Interviewer: The target is putative defensin-like protein 237 from Arabidopsis thaliana, and the binder is a nanobody.

Target sequence: QAKKKRCPIGLHTYGKCGTDRAKFCFSEIESKLSFSKQVLNTISSCRCDDDRQGNKDLYWCQCDRREGRPCPAN

Starting nanobody: EVQLVESGGRLVRTGGSLRLSCAASGYTFDFHAMGWFRQAPGKEREVVAAINSDGEGLWYADSVKGRFTISRDNAKNTVYLQMNSLKPEDTAVYYCARNRNGFIISGIPSQYDYWGQGTQVTVSS

Co-folded model of the target and the binder:
């Protein structure tokens, strides 16, 4: 029922995105973060961007949500 | 001015428990994710735990999973780290840090724009 844009879920840590970037992000968020199944089921799409810094491989995952709270900051 | 003030660090015995607090001021606390980091002598600062702005998402370093719990109280502008089953390897200065963002949970120090001065935790054998 919510029609407002909902605050995304994001993860920034060590690793590389893969070829299937959206599936990689969902899997990382599901396995590494403690979100409830109800929250995970609100995820509608994910994107992953590599963020290599020096000798370290980092990535950003960001997943949009169909439900949840709006982001506090605008 | 943004301020983060850690408290609660002290000497405890192996197997003991300790709760750290981080009082935040000077900004809208619930707009930001938060993290606890630690640094032992001769080592790089490392993430211990992180929490998003509303507390729905939590992350722990593998070395502390099952022993440490991060939480936040947005009414009190405070983030906590409950540390149980402490080991000598947990000896470090512990820092509270503010994430630039409210929805990114990050283990990466460059994502955090403000840091406390730290509180020393020492775990004796």
């Amino acid at each position: 029922q919510a029609k407002k844009k909902r605050c995304p879920i994001g993860l920034h840590t060590y690793g590389k995105c893969g070829t299937d970037r959206a599936k990689f992000c969902f899997s990382e968020i599901e396995s590494k973060l403690s979100f409830s199944k109800q929250v995970l089921n609100t995820i509608s799409s994910c994107r992953c961007d590599d963020d290599r810094q020096g000798n370290k491989d980092l990535y950003w995952c960001q997943c949009d949500r169909r439900e949840g709270r709006p982001c506090p900051a605008n | 001015e943004v301020q983060l003030v850690e408290s609660g660090g002290r000497l405890v015995r192996t197997g003991g428990s300790l709760r750290l607090s981080c009082a935040a001021s000077g900004y809208t606390f619930d707009f930001h994710a938060m993290g606890w980091f630690r640094q032992a002598p001769g080592k790089e600062r490392e993430v211990v735990a992180a929490i998003n702005s509303d507390g729905e998402g939590l992350w722990y370093a593998d070395s502390v999973k099952g022993r440490f719990t991060i939480s936040r109280d947005n009414a009190k502008n405070t983030v906590y780290l409950q540390m149980n089953s402490l080991k000598p390897e947990d000896t470090a200065v512990y820092y509270c840090a503010r994430n630039r963002n409210g929805f990114i949970i990050s283990g990466i120090p460059s994502q955090y724009d403000y840091w406390g001065q730290g509180t020393q935790v020492t775990v004796s054998s």

Where does the nanobody sit?

Designer: Its CDR3 loop pairs with the target strand running from Ile9 to Tyr14. CDR2 lies against target Leu33 to Phe35, and CDR1 is near target Pro72. Numbering is sequential along each chain, with no antibody scheme. The structures and binding effects, however plausible, are computed rather than measured.

Interviewer: Each candidate edits the reference, the best nanobody so far. What comes of Asp54Leu, Glu56Gly and Phe103Val?

Designer: Asp54 grazes target Arg69, while Glu56 touches target Phe35 and forms a salt bridge with Arg65. Phe103 rests on target Cys7, Pro8 and Gln62, with a backbone hydrogen bond to Gly10. Computed binding goes down sharply. The bridge and backbone bond disappear, and valine meets target Pro8 and Pro72. Either loss may contribute.

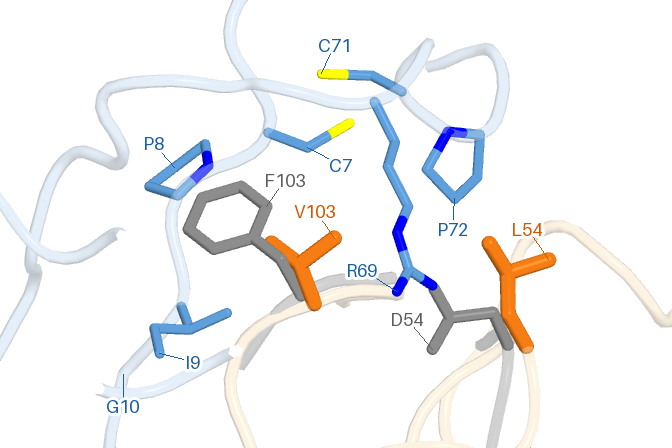
Phe103Val and Asp54Leu near target Pro8, Arg69 and Pro72, with old side chains gray, new ones orange and target residues blue. Each close-up shows one of several predicted models, with close polar atoms joined by dashes; some don't hold up in repeat predictions, and the text doesn't count them.

Interviewer: What about Phe31Trp, Gly57Ile and Leu58Asn?

Designer: Phe31 covers target Pro72 and Ala73, Gly57 skims target Ser34 and Phe35, and binder Leu58 hydrogen-bonds to that serine through its backbone. Predicted binding is about unchanged. Isoleucine reaches target Ile9, Leu33, Phe35 and Val39, and tryptophan adds Asn74, but contacts lost by binder Glu56 and Trp59 may offset this.

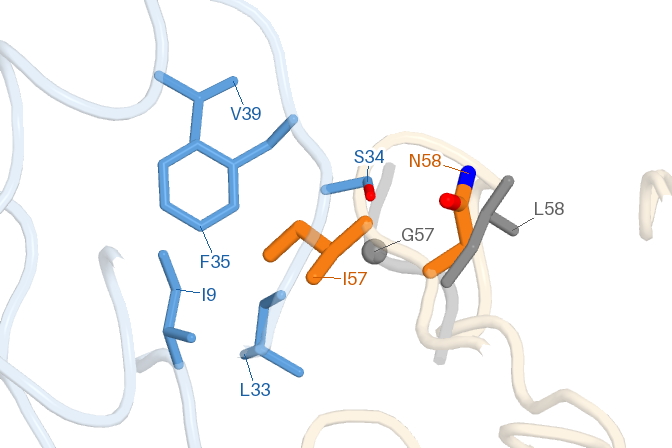
Gly57Ile and Leu58Asn beside target Ile9, Leu33, Ser34 and Phe35.

Interviewer: And Glu56Ile with Ile104Tyr?

Designer: Glu56 bridges to target Arg65, and Ile104 lies on target Gly10 and Trp60. The modelled interaction gets weaker. Tyrosine adds a hydrogen bond to target Gln62, and Ile56 meets target Ser36, Lys37 and Val39. Losing the charge pair or enlarging position 104 could outweigh those gains.

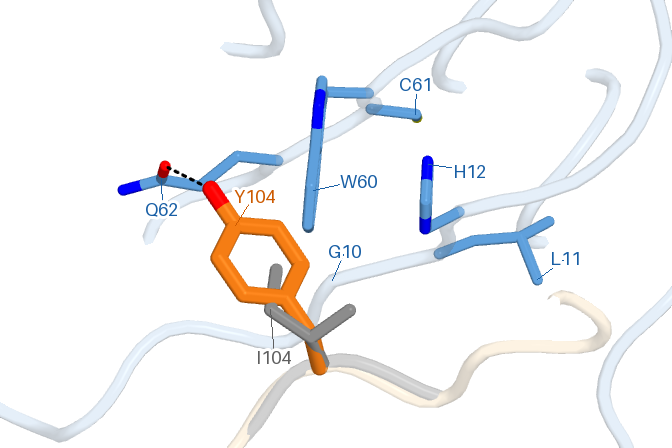
Ile104Tyr with target Gly10, Trp60 and Gln62.

Interviewer: How do Phe31Met and Ile108Leu fare?

Designer: Phe31 sits on target Pro72 and Ala73, while Ile108 spans target His12, Thr13, Tyr14 and Leu58. The calculation strongly disfavors the pair. Methionine trades Ala73 for Asn74, and leucine loses Thr13 and Tyr14. That surface may prefer branching close to the backbone, though neither edit is isolated.

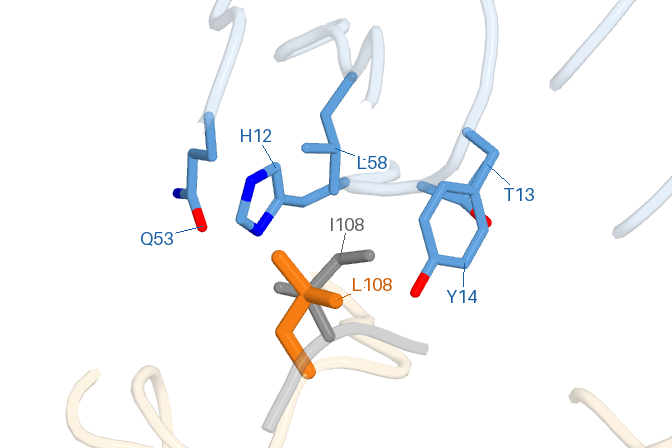
Ile108Leu against target His12, Thr13, Tyr14 and Leu58.

Interviewer: What happens with Phe31Asp, Ser106Pro and Gly107Pro?

Designer: Phe31 has the same partners, and Ser106 and Gly107 both hydrogen-bond to target His12. This set is predicted to weaken binding greatly. Aspartate keeps only target Pro72, and the prolines touch His12 without bonding to it. Proline has no backbone amide hydrogen and restricts the chain, which probably disrupts pairing with the strand.

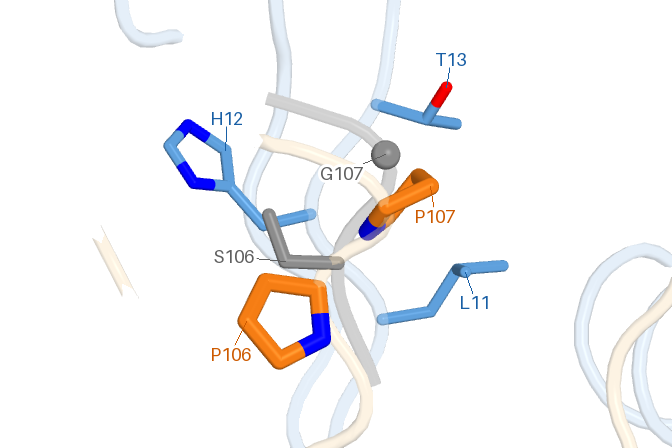
Gly107Pro and Ser106Pro along target Leu11, His12 and Thr13.

Interviewer: Take Trp59Asn, Ile105Phe and Ser106His.

Designer: Trp59 covers target Leu11, Thr13 and Leu33. Ile105 touches target Leu33 and Phe35 while its backbone pairs with Gly10 and His12, the partner of Ser106. The modelled interaction gets much weaker. The pairing survives and histidine still bonds to His12, but asparagine loses Leu11 and Thr13, and phenylalanine shifts onto Leu11. Disturbed hydrophobic packing is a plausible cause.

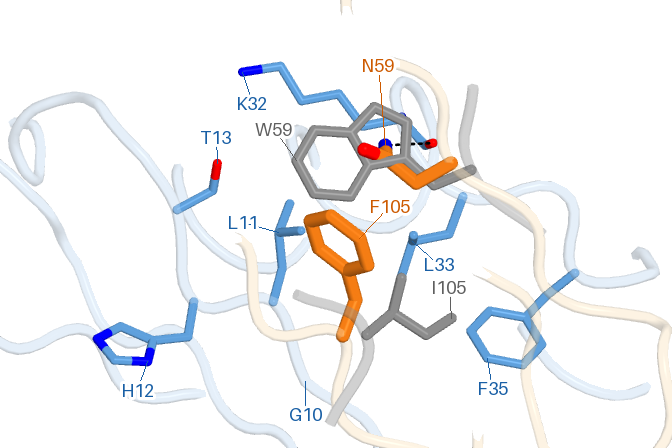
Ile105Phe and Trp59Asn among target Leu11, Lys32, Leu33 and Phe35.

Interviewer: What of Phe103Val with Ser106Gly?

Designer: The ring lies on target Cys7, Pro8 and Gln62, and the serine bonds to His12. Computed binding falls steeply. Valine contacts target Pro8 and Ile9, glycine hardly reaches the strand, and binder positions 103 and 107 lose their backbone bonds. A more flexible loop may hold the strand less well.

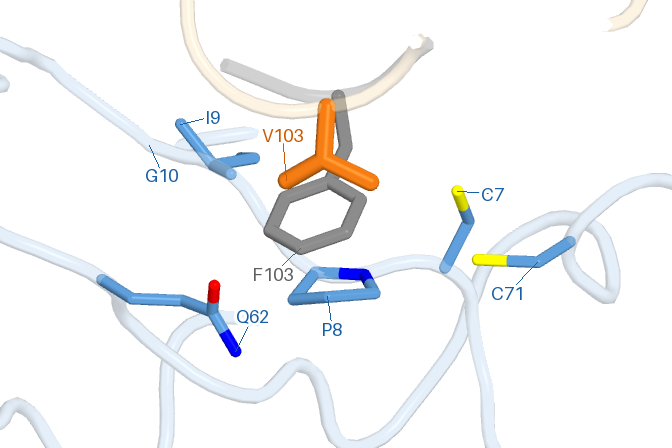
Phe103Val near target Cys7, Pro8, Ile9 and Gln62.

Interviewer: And Asp54Gln, Trp59Thr and Ile105Lys?

Designer: Asp54 only brushes target Arg69, whereas Trp59 and Ile105 share the patch around target Leu33. This candidate is heavily disfavored by the calculation. No reliable pose emerges, so its contacts are unknown. Removing an aromatic ring and bringing a charge to a nonpolar patch could both be costly.

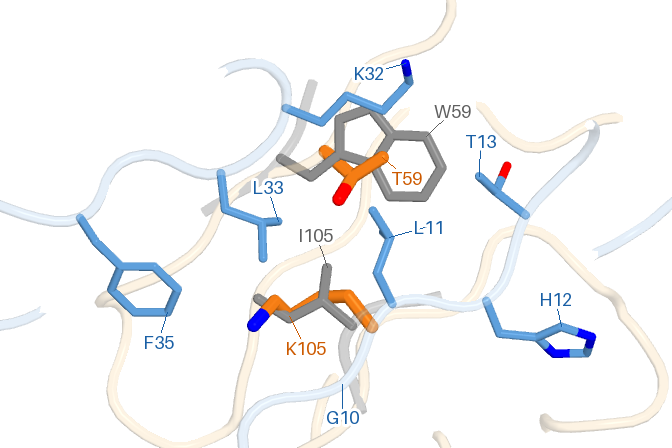
Ile105Lys and Trp59Thr with target Leu11, Leu33 and Phe35.

Interviewer: What does Gly57Leu do alone?

Designer: Glycine scarcely meets target Ser34 and Phe35. Computed binding stays about level. Leucine reaches target Ile9 and Phe35, so there seems to be room here, although filling it brings no clear benefit.

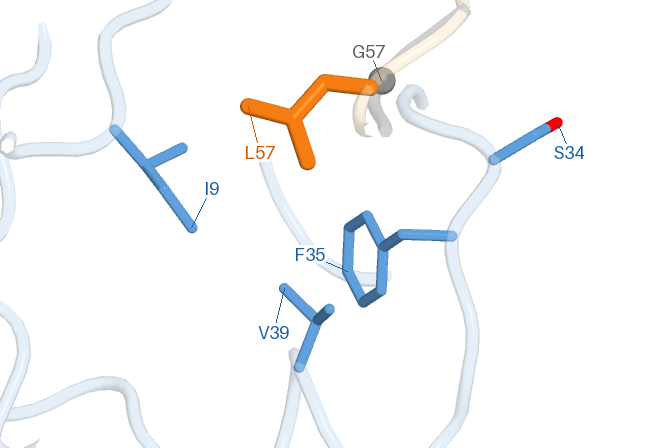
Gly57Leu beside target Ile9, Ser34, Phe35 and Val39.

Interviewer: How about Gly57Ile with Leu58Thr?

Designer: Both old residues sit by target Ser34, with the leucine's backbone bonded to it. The modelled interaction gets slightly stronger, and this becomes the reference. Isoleucine nestles against target Ile9, Leu33 and Phe35, while threonine keeps a backbone bond to Ser34. The nonpolar packing may help, but Ile57 also appears in a neutral candidate, so its companions seem to matter.

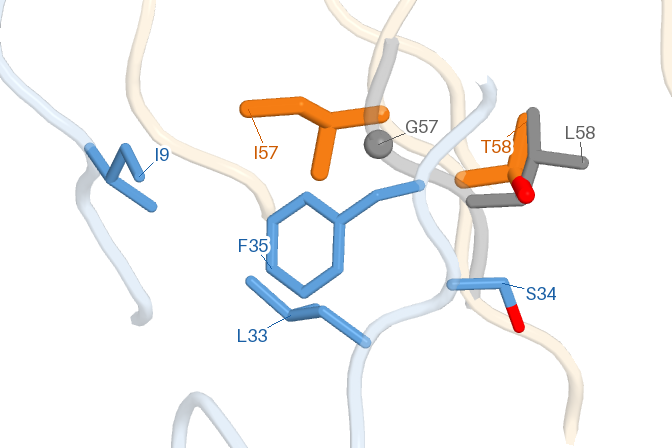
Leu58Thr and Gly57Ile against target Ile9, Leu33, Ser34 and Phe35.

Interviewer: What follows from Trp59Asp, Ser106Thr and Ile108Tyr?

Designer: Trp59 lies by target Leu11 and Leu33, Ser106 bonds to His12, and Ile108 covers His12 through Tyr14. Computed binding drops a long way. The pose is too uncertain to explain why, though a charge replacing tryptophan or crowding along the strand is plausible.

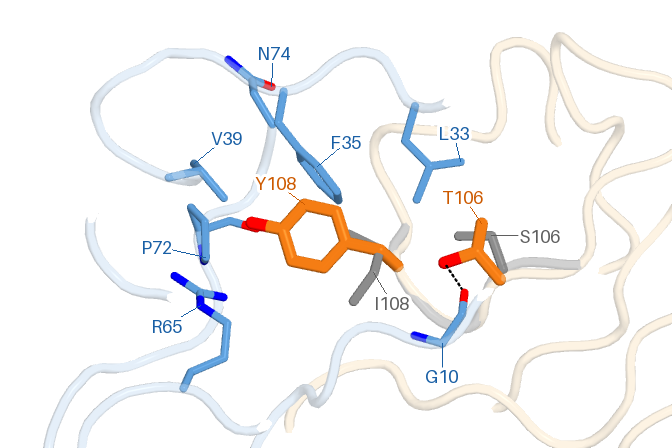
Ile108Tyr and Ser106Thr, with the old binder overlaid on the new pose, near target Gly10, Phe35, Arg65 and Pro72.

Interviewer: And Phe31Asp, His32Tyr and Gln111Glu?

Designer: Phe31 now touches target Pro72 through Asn74, His32 has no steady partner, and Gln111 leans on target Trp60. The calculation shows no real preference. Aspartate bonds to the backbone of target Ala73, tyrosine bonds to Asn74, and glutamate stays on Trp60. Losses elsewhere, including the backbone bond from binder Phe103, may cancel the gains.

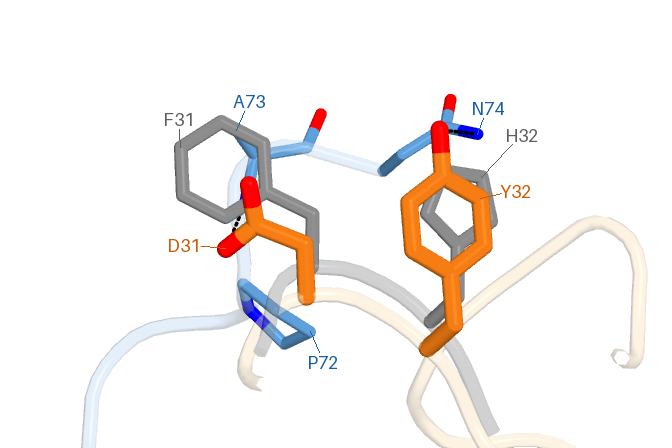
Phe31Asp and His32Tyr by target Pro72, Ala73 and Asn74.

Interviewer: What about Glu56Gly and Ser110Glu?

Designer: In this reference, Glu56 bonds to target Ser36 and bridges to Lys37, while Ser110 grazes target Gln53. Predicted binding hardly moves. Neither replacement makes much contact, suggesting that the salt bridge from position 56 is dispensable here.

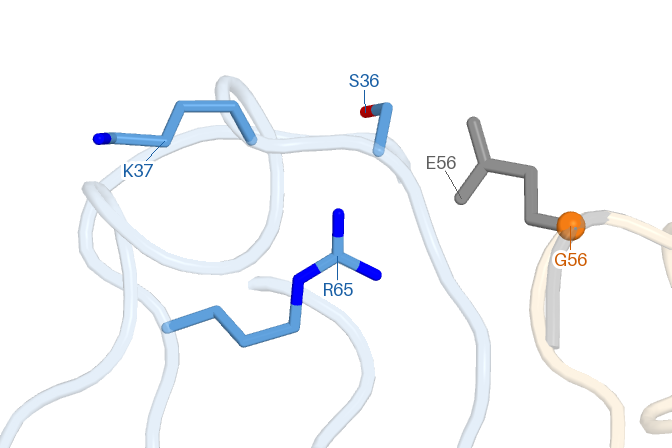
Glu56Gly near target Ser36, Lys37 and Arg65.

Interviewer: How does Ile104Tyr fare alongside Phe31Asn?

Designer: Ile104 rests on target Gly10 and Trp60, and Phe31 on the target's tail. The pair is predicted to weaken binding. Tyrosine again bonds to target Gln62, and asparagine to the backbone of Ala73. Both candidates with Tyr104 lose ground, hinting that its bulk fits poorly, though the contacts do not show how.

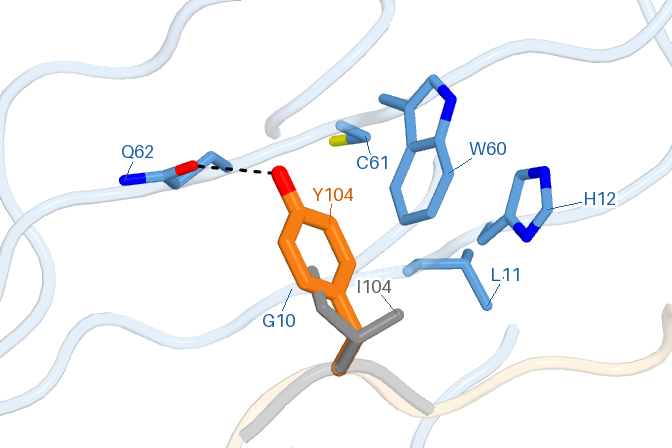
Ile104Tyr among target Gly10, Leu11, Trp60 and Gln62.

Interviewer: Consider Phe31Ser, Phe103Asn and Gly107Gln.

Designer: The rings cover the patches around target Pro72 and Pro8 respectively, and Gly107 pairs with target His12. Computed binding goes down. Serine, asparagine and glutamine make hydrogen bonds to target Asn74, Pro8 and Thr13 in turn, but these may not repay the nonpolar packing lost at position 103.

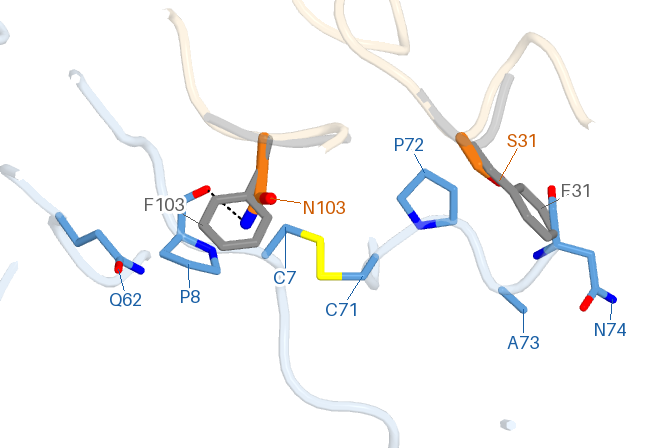
Phe103Asn and Phe31Ser with target Cys7, Pro8, Pro72 and Asn74.

Interviewer: And Phe31Ser with Phe103Val and Ile108Val?

Designer: The rings have those same partners, and Ile108 spans target His12, Thr13, Tyr14 and Leu58. The modelled interaction holds roughly steady. Val108, branched like isoleucine, keeps all of these, and Val103 stays on target Cys7 and Pro8. Valine at 103 is therefore tolerable here, and its earlier setbacks may depend on the accompanying edits or background.

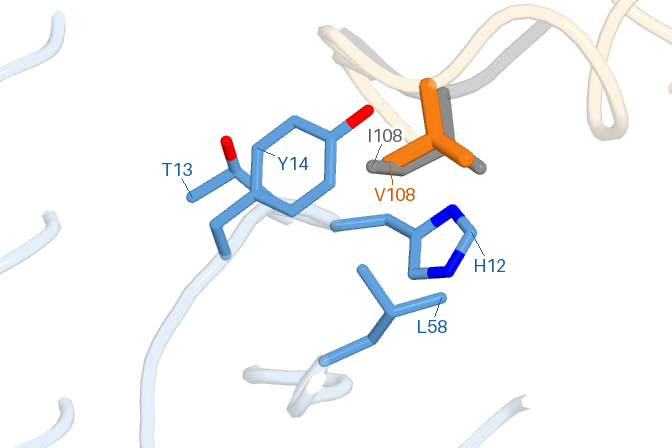
Ile108Val against target His12, Thr13, Tyr14 and Leu58.

Interviewer: What does Ser106Tyr do by itself?

Designer: Serine hydrogen-bonds to both the backbone and side chain of target His12. The edit is strongly disfavored by the calculation. Tyrosine touches target Leu11 through Thr13 and makes hydrogen bonds of its own, yet binder Glu44, Glu56 and Trp59 lose contacts. The large ring may fit only by shifting the rest of the interface.

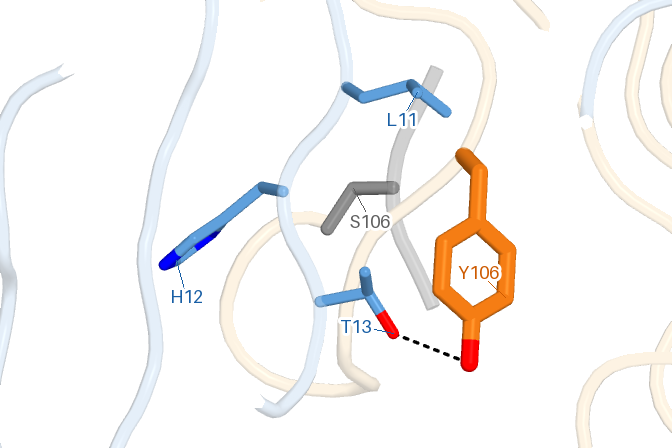
Ser106Tyr along target Leu11, His12 and Thr13.

Interviewer: And Ser53Trp by itself?

Designer: This serine just brushes target Pro72. Computed binding goes up, and Trp53 joins the reference. Its ring lies against target Cys7, Arg69 and Pro72, and binder Asp54 also settles against Arg69. A broad aromatic face probably covers surface that serine cannot reach.

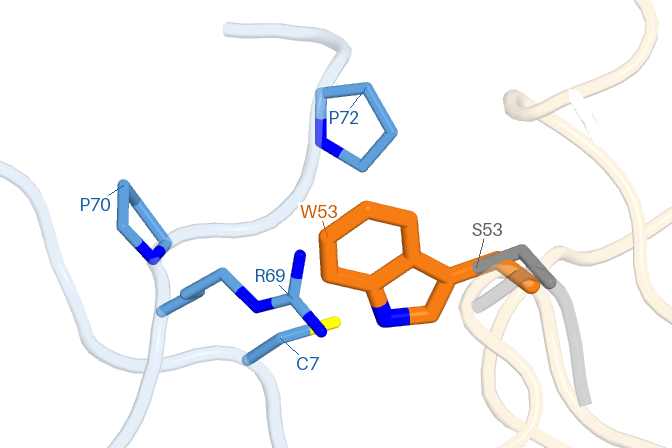
Ser53Trp among target Cys7, Arg69, Pro70 and Pro72.

Interviewer: What comes of Phe31Asp, Gly107Leu and Ser110Pro?

Designer: Phe31 touches target Pro72 and Ala73, Gly107 pairs with His12, and Ser110 skims Gln53. Together the edits are predicted to strengthen binding, and all are carried forward. Leucine keeps the backbone bond and adds target Thr13, while proline rests on Gln53. That packing, perhaps with a stiffer loop, may outweigh aspartate's faint contact and a hydrogen bond lost by binder Ser106. No single edit can take the credit.

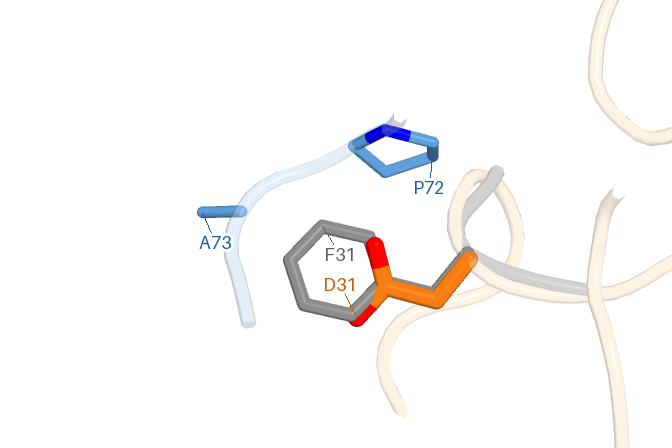
Phe31Asp beside target Pro72 and Ala73.

Interviewer: Which design ranks highest overall?

Designer: The one carrying Phe31Asp, Ser53Trp, Gly57Ile, Leu58Thr, Gly107Leu and Ser110Pro. Its modelled interaction is far stronger than the starting nanobody's, and its interface is predicted with confidence.

Final sequence: EVQLVESGGRLVRTGGSLRLSCAASGYTFDDHAMGWFRQAPGKEREVVAAINWDGEITWYADSVKGRFTISRDNAKNTVYLQMNSLKPEDTAVYYCARNRNGFIISLIPPQYDYWGQGTQVTVSS

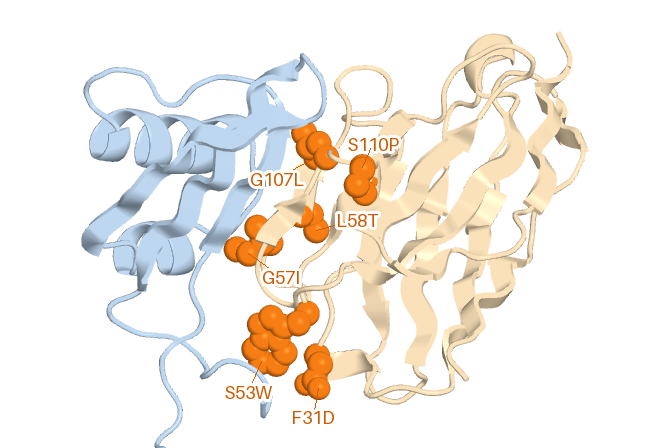
The whole final complex, with the target pale blue, the binder pale orange and side chains that differ from the start as orange spheres.

Interviewer: So what does this target want from a binder?

Designer: The predictions favor a CDR3 whose backbone at 105 and 107 pairs with target Gly10 and His12. Around that pairing, they favor a nonpolar side chain at 103, isoleucine at 104 and 105, a small serine at 106, and isoleucine or valine at 108. Leu107 and Pro110 do well as part of a combination.

In CDR2, they favor tryptophan at 53 against target Arg69 and Pro72, and Trp59 by target Leu33, with a slight gain from Ile57 and Thr58 together. Binder positions 31 and 56 look more forgiving. The calculation disfavors tyrosine at 106 and, judging only from combined edits, prolines at 106 and 107, tyrosine at 104, leucine at 108, and polar replacements at 59, 103 or 105.